# Mutating a helical minibinder against an AsnC family regulator

The target is an AsnC family transcriptional regulator from unclassified Thermofilum, possibly a single domain of it: MLHVIEVRKPITAYLLATVRTGKEYETLELIRSMKGVKEALITYGLWDLVVKIEVDNLTELDKIISDIRGIEWIERTTTLIGV

The starting binder had 82 residues: SEEEEKRKIQILKQQIEDLRTLVEIFKKVDNKEAKEIVEKALEVLDKDEDDVEGLIEKVEKLFKYVDKLFDIAMEIKKKKEQ

In silico complex, binder last:
Amino acid sequence: MLHVIEVRKPITAYLLATVRTGKEYETLELIRSMKGVKEALITYGLWDLVVKIEVDNLTELDKIISDIRGIEWIERTTTLIGV
Amino acid sequence: SEEEEKRKIQILKQQIEDLRTLVEIFKKVDNKEAKEIVEKALEVLDKDEDDVEGLIEKVEKLFKYVDKLFDIAMEIKKKKEQ
């Protein structure tokens, strides 16, 4: 019986956040240190941060979203989950 | 059910507006490939879609474009930090 090598496709998500004025870089540094955060960018406009998340499952995604929301300086978030 | 379909449409439309915001953020990227991708993404955004299947396809296309744009933006930022 042949074992098929299963290729696990990671879940990619983008988290958009607003951050307390003056805490953008401190918040970025905290987020960039988190497991599952691939990259993060400071932006200007309606949102202050764009965070690329790559994780293996929804449980890990929920944890990282919760951890980010727990950062003192995070005001609002929304998450776009890839297919 | 009609209620379930209406909720799916509302969720998909909100996702499209969030994706539009990301495309608008990436319009500022001074890179030929990024500008071409933004142009394609804006064309997708300009199409009218009224049903769940069309909205799903739109979200999938936009997400792929945003994913490429994010990678280009990060690559440019990393070069400036060197």

The site was mostly a strand surface, including the target's Tyr14, Glu39, Leu41, Lys52 and Leu80, bordered by loop residues such as Val83. The binder lay against it with helices 1 and 3.

All structures and binding outcomes here were computed, not measured. Each round mutated the baseline, meaning the best binder up to that point.

## Round 1: phenylalanine 63 to tyrosine, aspartate 67 to phenylalanine

Predicted binding was sharply reduced, and the pair was dropped. On helix 3, Phe63 had nestled among the target's Thr12, Tyr14 and Leu80, while Asp67 hydrogen-bonded to its Tyr14 and formed a salt bridge with its Lys52. The variant could not be placed reliably, leaving the cause unclear.

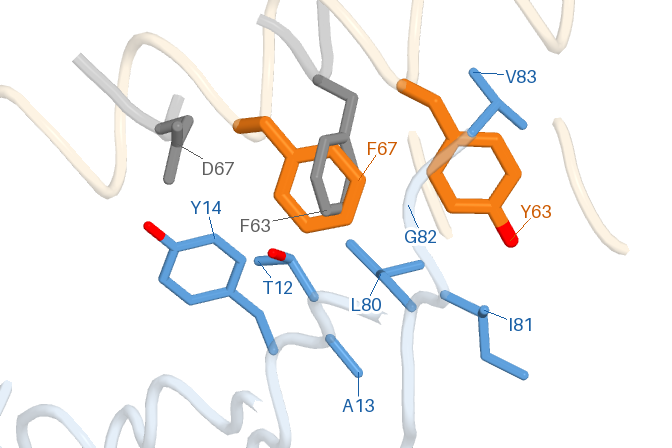
Tyr63 and Phe67 near the target's Thr12, Tyr14 and Leu80, with old side chains gray, new ones orange and target residues blue. These views use one predicted model apiece and draw its polar contacts as dashes; the description keeps to bonds found in a majority of the models.

## Round 2: alanine 73 to proline

This variant ranked far worse and was discarded. Ala73 had only grazed the target's Leu41, yet the mutant had no dependable bound structure. Proline lacks a backbone NH and probably disrupted helix 3.

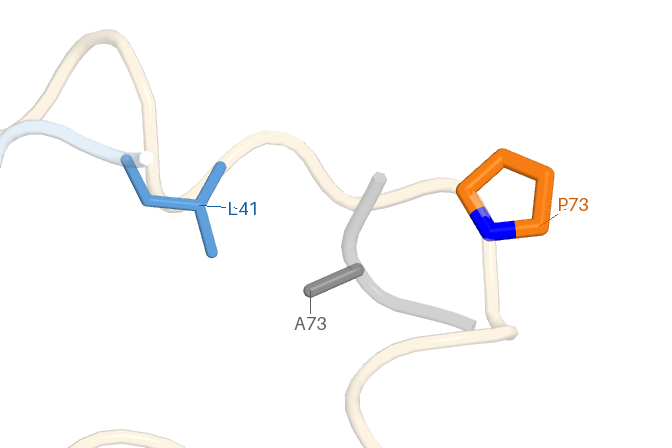
Alanine 73 to proline, laid onto the earlier pose, beside the target's Leu41.

## Round 3: glutamate 60 to arginine, lysine 77 to glutamine

Predicted binding improved, and both helix 3 mutations entered the baseline. Gln77 rested against the target's Leu41, which lysine had hardly reached, and an uncharged side chain may suit that greasy neighbor. Arg60 kept the contact with the target's Val83, despite a nearby like charge, the target's Arg8. Neither mutation could be credited alone.

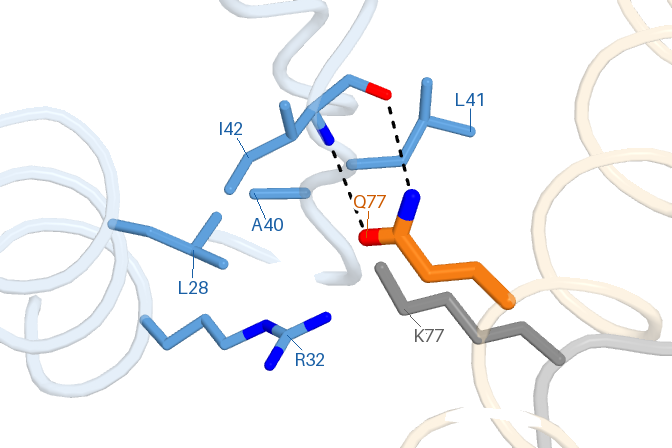
Lysine 77 to glutamine near the target's Arg32, Leu41 and Ile42.

## Round 4: glutamine 15 to isoleucine

The mutation was predicted to weaken binding, so glutamine stayed. From helix 1, Gln15 had lain against the target's Leu80 and hydrogen-bonded to the backbone of its Ile81. Isoleucine cannot make that bond and only brushed the target's Ile5 and Leu80, which likely explained the loss.

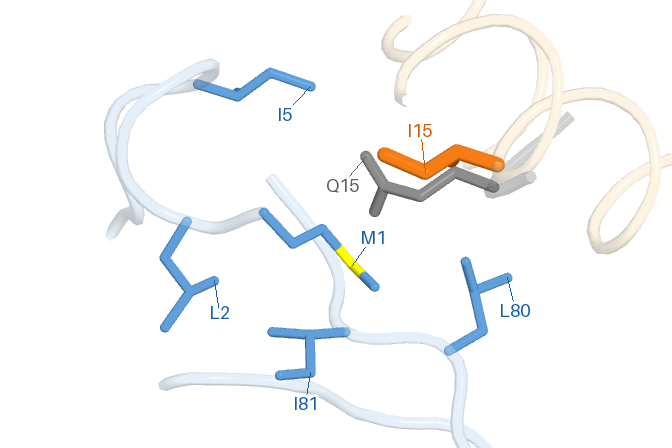
Glutamine 15 to isoleucine near the target's Ile5, Leu80 and Ile81.

## Round 5: aspartate 67 to valine, glutamate 81 to alanine

By the model, this binder was much less likely to bind, and it was set aside. Val67 touched the target's Tyr14 but gave up aspartate's hydrogen bond and salt bridge. At the end of helix 3, Ala81 lost a salt bridge to the target's Arg32. Either change could have contributed, as could valine's poor helix propensity.

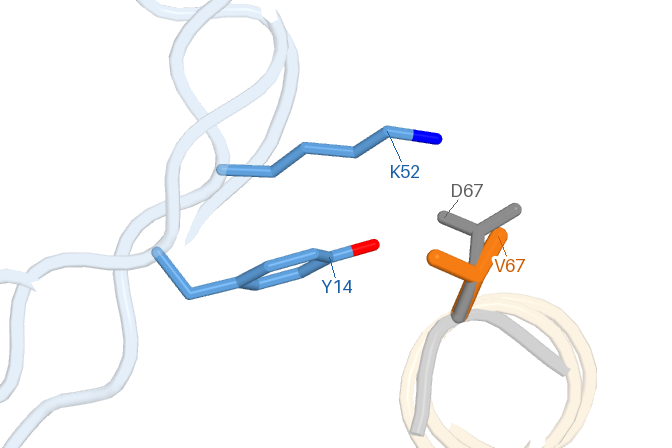
Aspartate 67 to valine beside the target's Tyr14 and Lys52.

## Round 6: phenylalanine 63 to leucine

Predicted binding was weaker, and Phe63 was retained. Leucine still met the target's Tyr14 and Gly82 and reached its Val83, but lost its Thr12 and Leu80. The smaller side chain apparently could not span the patch the ring had covered.

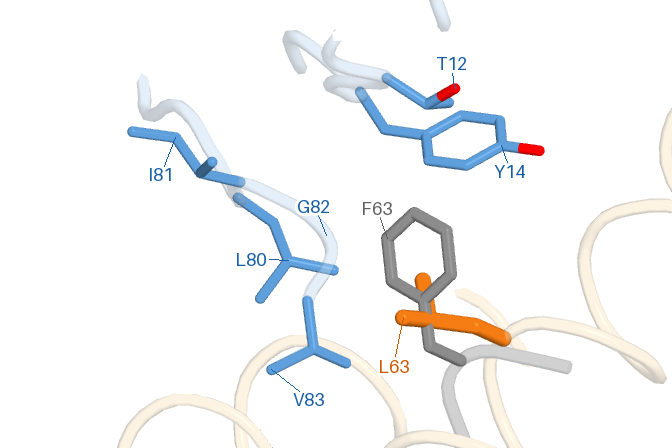
Phenylalanine 63 to leucine among the target's Thr12, Tyr14, Leu80 and Val83.

## Round 7: aspartate 71 to tyrosine, glutamine 77 to aspartate

This helix 3 pair ranked worse and was not kept. Tyr71 gave up the salt bridge to the target's Lys52 and found no lasting replacement, while the shorter, charged Asp77 drew back from the target's Leu41. The binder's Lys78 and Glu81 also lost their salt bridges, so several losses may have added up.

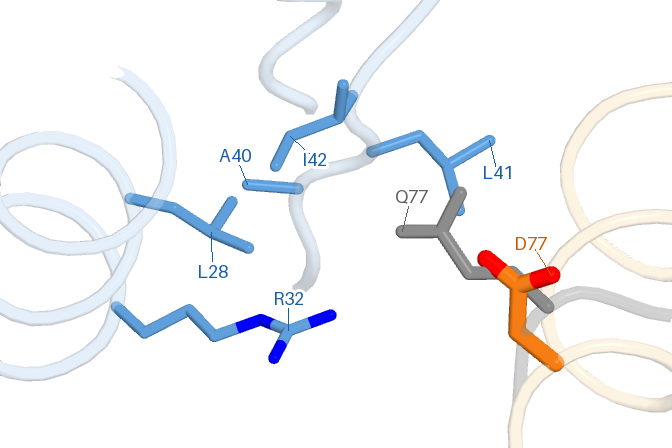
Glutamine 77 to aspartate near the target's Arg32 and Leu41.

## Round 8: methionine 74 to valine

Predicted binding was stronger, and Val74 joined the baseline. Both residues leaned from helix 3 onto the target's Glu39 and Leu41, so the contacts did not explain the gain. Perhaps a compact side chain filled that spot with less flexibility to lose.

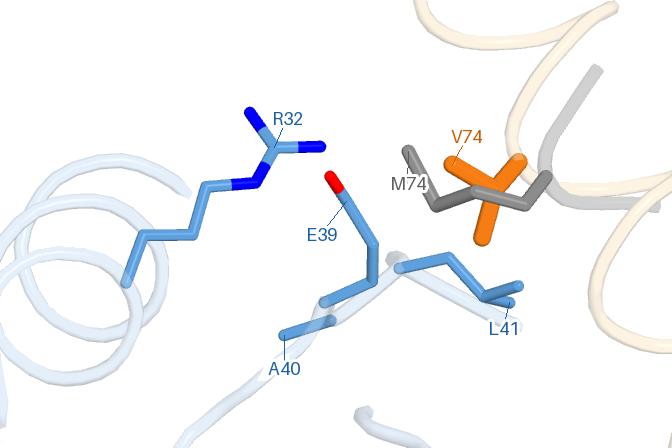
Methionine 74 to valine beside the target's Glu39 and Leu41.

## Round 9: glutamine 10 to arginine

Predicted binding was essentially unchanged, and the baseline stood. Neither side chain at this helix 1 position engaged the target consistently, so the added charge presumably had no partner.

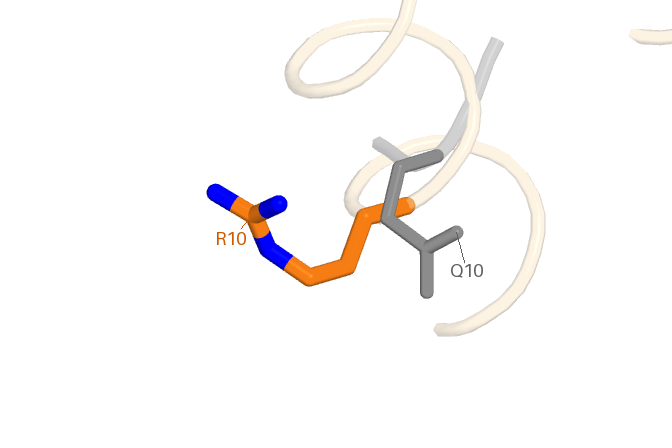
Glutamine 10 to arginine, with no target residue close enough to draw.

## Round 10: alanine 73 to glycine

The variant ranked about level and was not adopted. Glycine, like alanine, only skimmed the target's Leu41. The methyl group evidently added little, supporting a backbone explanation for proline's effect.

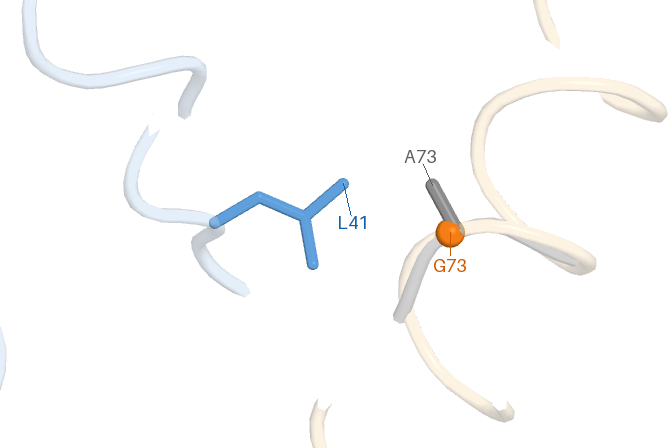
Alanine 73 to glycine beside the target's Leu41.

## Round 11: glutamate 36 to arginine, arginine 60 to glutamine

The pair left predicted binding about the same, and neither was carried forward. Position 36, on helix 2, had no persistent target contact either way. Gln60 sat against the target's Val83, which Arg60 only grazed in this baseline, suggesting that positive charge was not essential there.

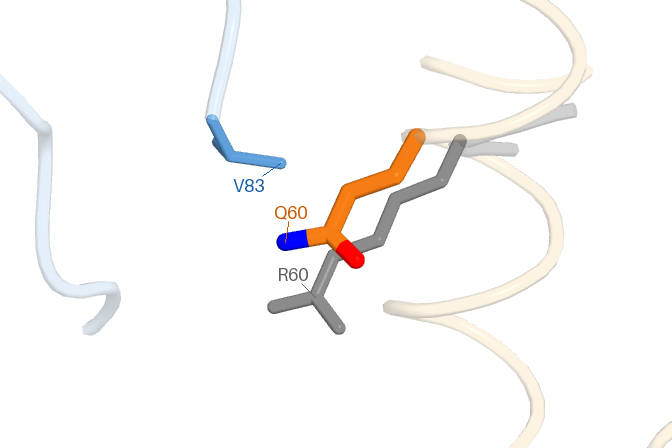
Arginine 60 to glutamine beside the target's Val83.

## Round 12: leucine 19 to serine

By the model, this binder was more likely to bind, and it became the baseline. Serine gave up most of leucine's contact with the target's Leu80. Farther along helix 1, however, Ile11 gained the target's Met1 and Ile5, and Leu12 also reached that Ile5. Removing bulk may have let the helix settle differently.

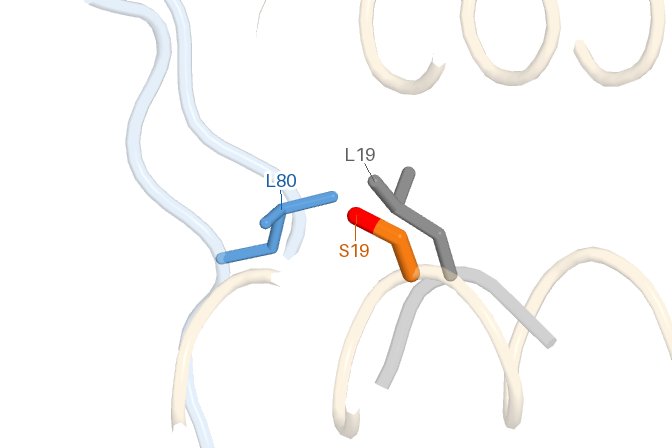
Leucine 19 to serine beside the target's Leu80.

## Round 13: lysine 8 to methionine, glutamine 14 to glutamate

Predicted binding hardly moved, so both helix 1 mutations were left out. Met8 touched the target's Val4 as lysine had, suggesting that lysine's hydrocarbon stem was sufficient. Position 14 stayed out of regular contact.

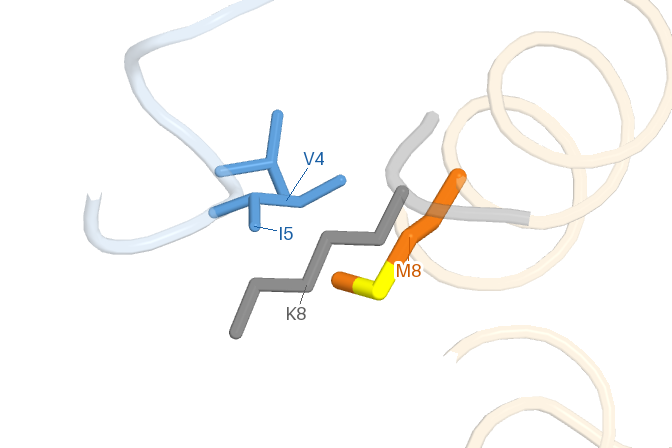
Lysine 8 to methionine near the target's Val4 and Ile5.

## Round 14: isoleucine 11 to phenylalanine, aspartate 67 to methionine

Together these were predicted to strengthen binding, and both were kept. Ile11 had touched the target's Met1 and Ile5, whereas Phe11 spanned its Val4, Ile5 and Val83, a nonpolar cluster plausibly suited to a broad ring. Met67 lay against the target's Tyr14 without aspartate's hydrogen bond or salt bridge. Those bonds were therefore dispensable in this combination, though neither mutation was tested alone.

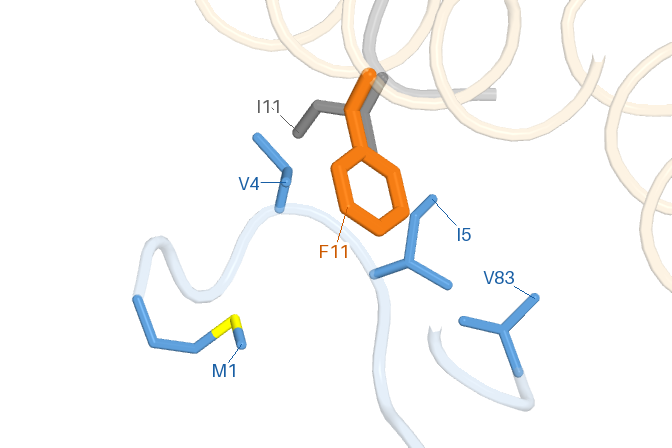
Isoleucine 11 to phenylalanine near the target's Met1, Val4, Ile5 and Val83.

## Round 15: glutamine 15 to glycine, valine 74 to isoleucine

Predicted binding was far weaker, and the baseline held. Gly15 lost the hydrogen bond to the target's Ile81 backbone and most contact with its Leu80, and the binder's Asp18 lost its bond to the target's Thr78. Ile74 kept valine's partners. Glycine was the likelier cause, given round 4, but was not isolated.

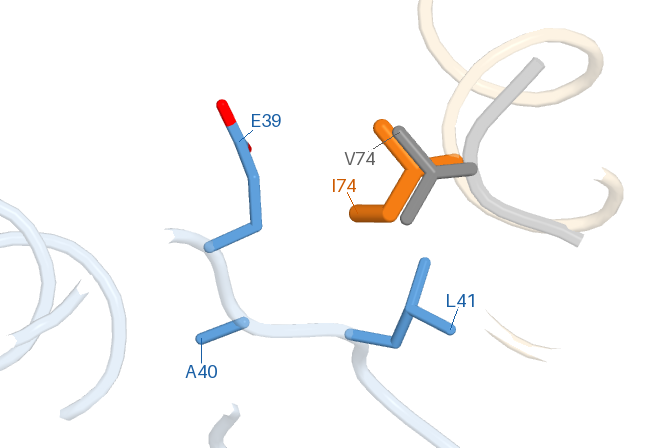
Valine 74 to isoleucine beside the target's Glu39 and Leu41.

## Round 16: isoleucine 25 to threonine, valine 74 to leucine

This pair ranked about the same and was passed over. Thr25, on helix 1, still met the target's Thr43, while Leu74 kept its Glu39 but lost its Leu41. The binder's Asp71 lost its salt bridge, which new hydrogen bonds to the target's Trp47 and Tyr44 backbone may have offset.

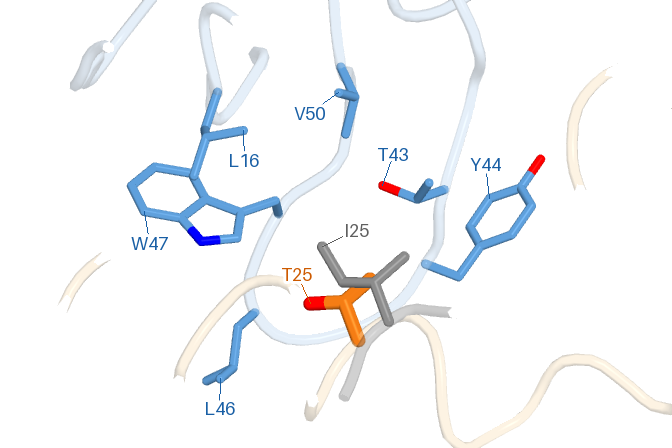
Isoleucine 25 to threonine near the target's Thr43, Tyr44 and Trp47.

## Round 17: phenylalanine 63 to aspartate

Predicted binding fell steeply, and phenylalanine stayed. Asp63 left the ring's whole patch and merely brushed the target's Val83, while the binder's Phe11 lost the target's Val4 and Ile5. A short, charged group probably could not replace that broad nonpolar contact.

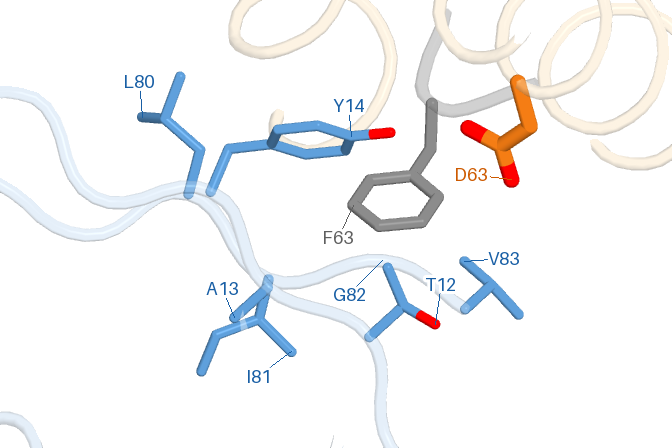
Phenylalanine 63 to aspartate among the target's Thr12, Tyr14, Leu80 and Gly82.

## The final design and what the predictions favor

The best design came from round 14 and carried Phe11, Ser19, Arg60, Met67, Val74 and Gln77. It ranked far better than the start, with a confidently modelled interface.

Final sequence: SEEEEKRKIQFLKQQIEDSRTLVEIFKKVDNKEAKEIVEKALEVLDKDEDDVEGLIEKVRKLFKYVMKLFDIAVEIQKKKEQ

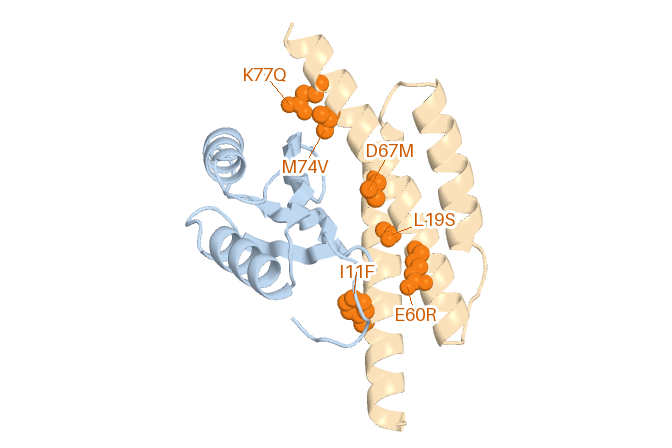
The final complex, with the target pale blue, the binder pale orange and side chains that differ from the start as orange spheres.

The predictions favor a nonpolar core around the target's Tyr14, Leu41 and Leu80. Binder position 63 preferred phenylalanine, with Leu22, Val66 and Phe70 completing the core, although those were never varied. Valine at 74 beat methionine, and serine at 19 beat leucine, so more bulk was not always favored. Phe11 against the target's loops and Met67 against its Tyr14 were supported only as a pair, as were Arg60 and Gln77.

Around that core, the predictions favor Gln15 bonding to the target's Ile81 backbone. The final model also paired the binder's Asp18, Asp71 and Lys78 with the target's Thr78, Lys52 and Glu39, respectively. The changes to avoid, by these predictions, are a smaller or charged residue at 63, loss of glutamine's hydrogen bond at 15, and proline within helix 3.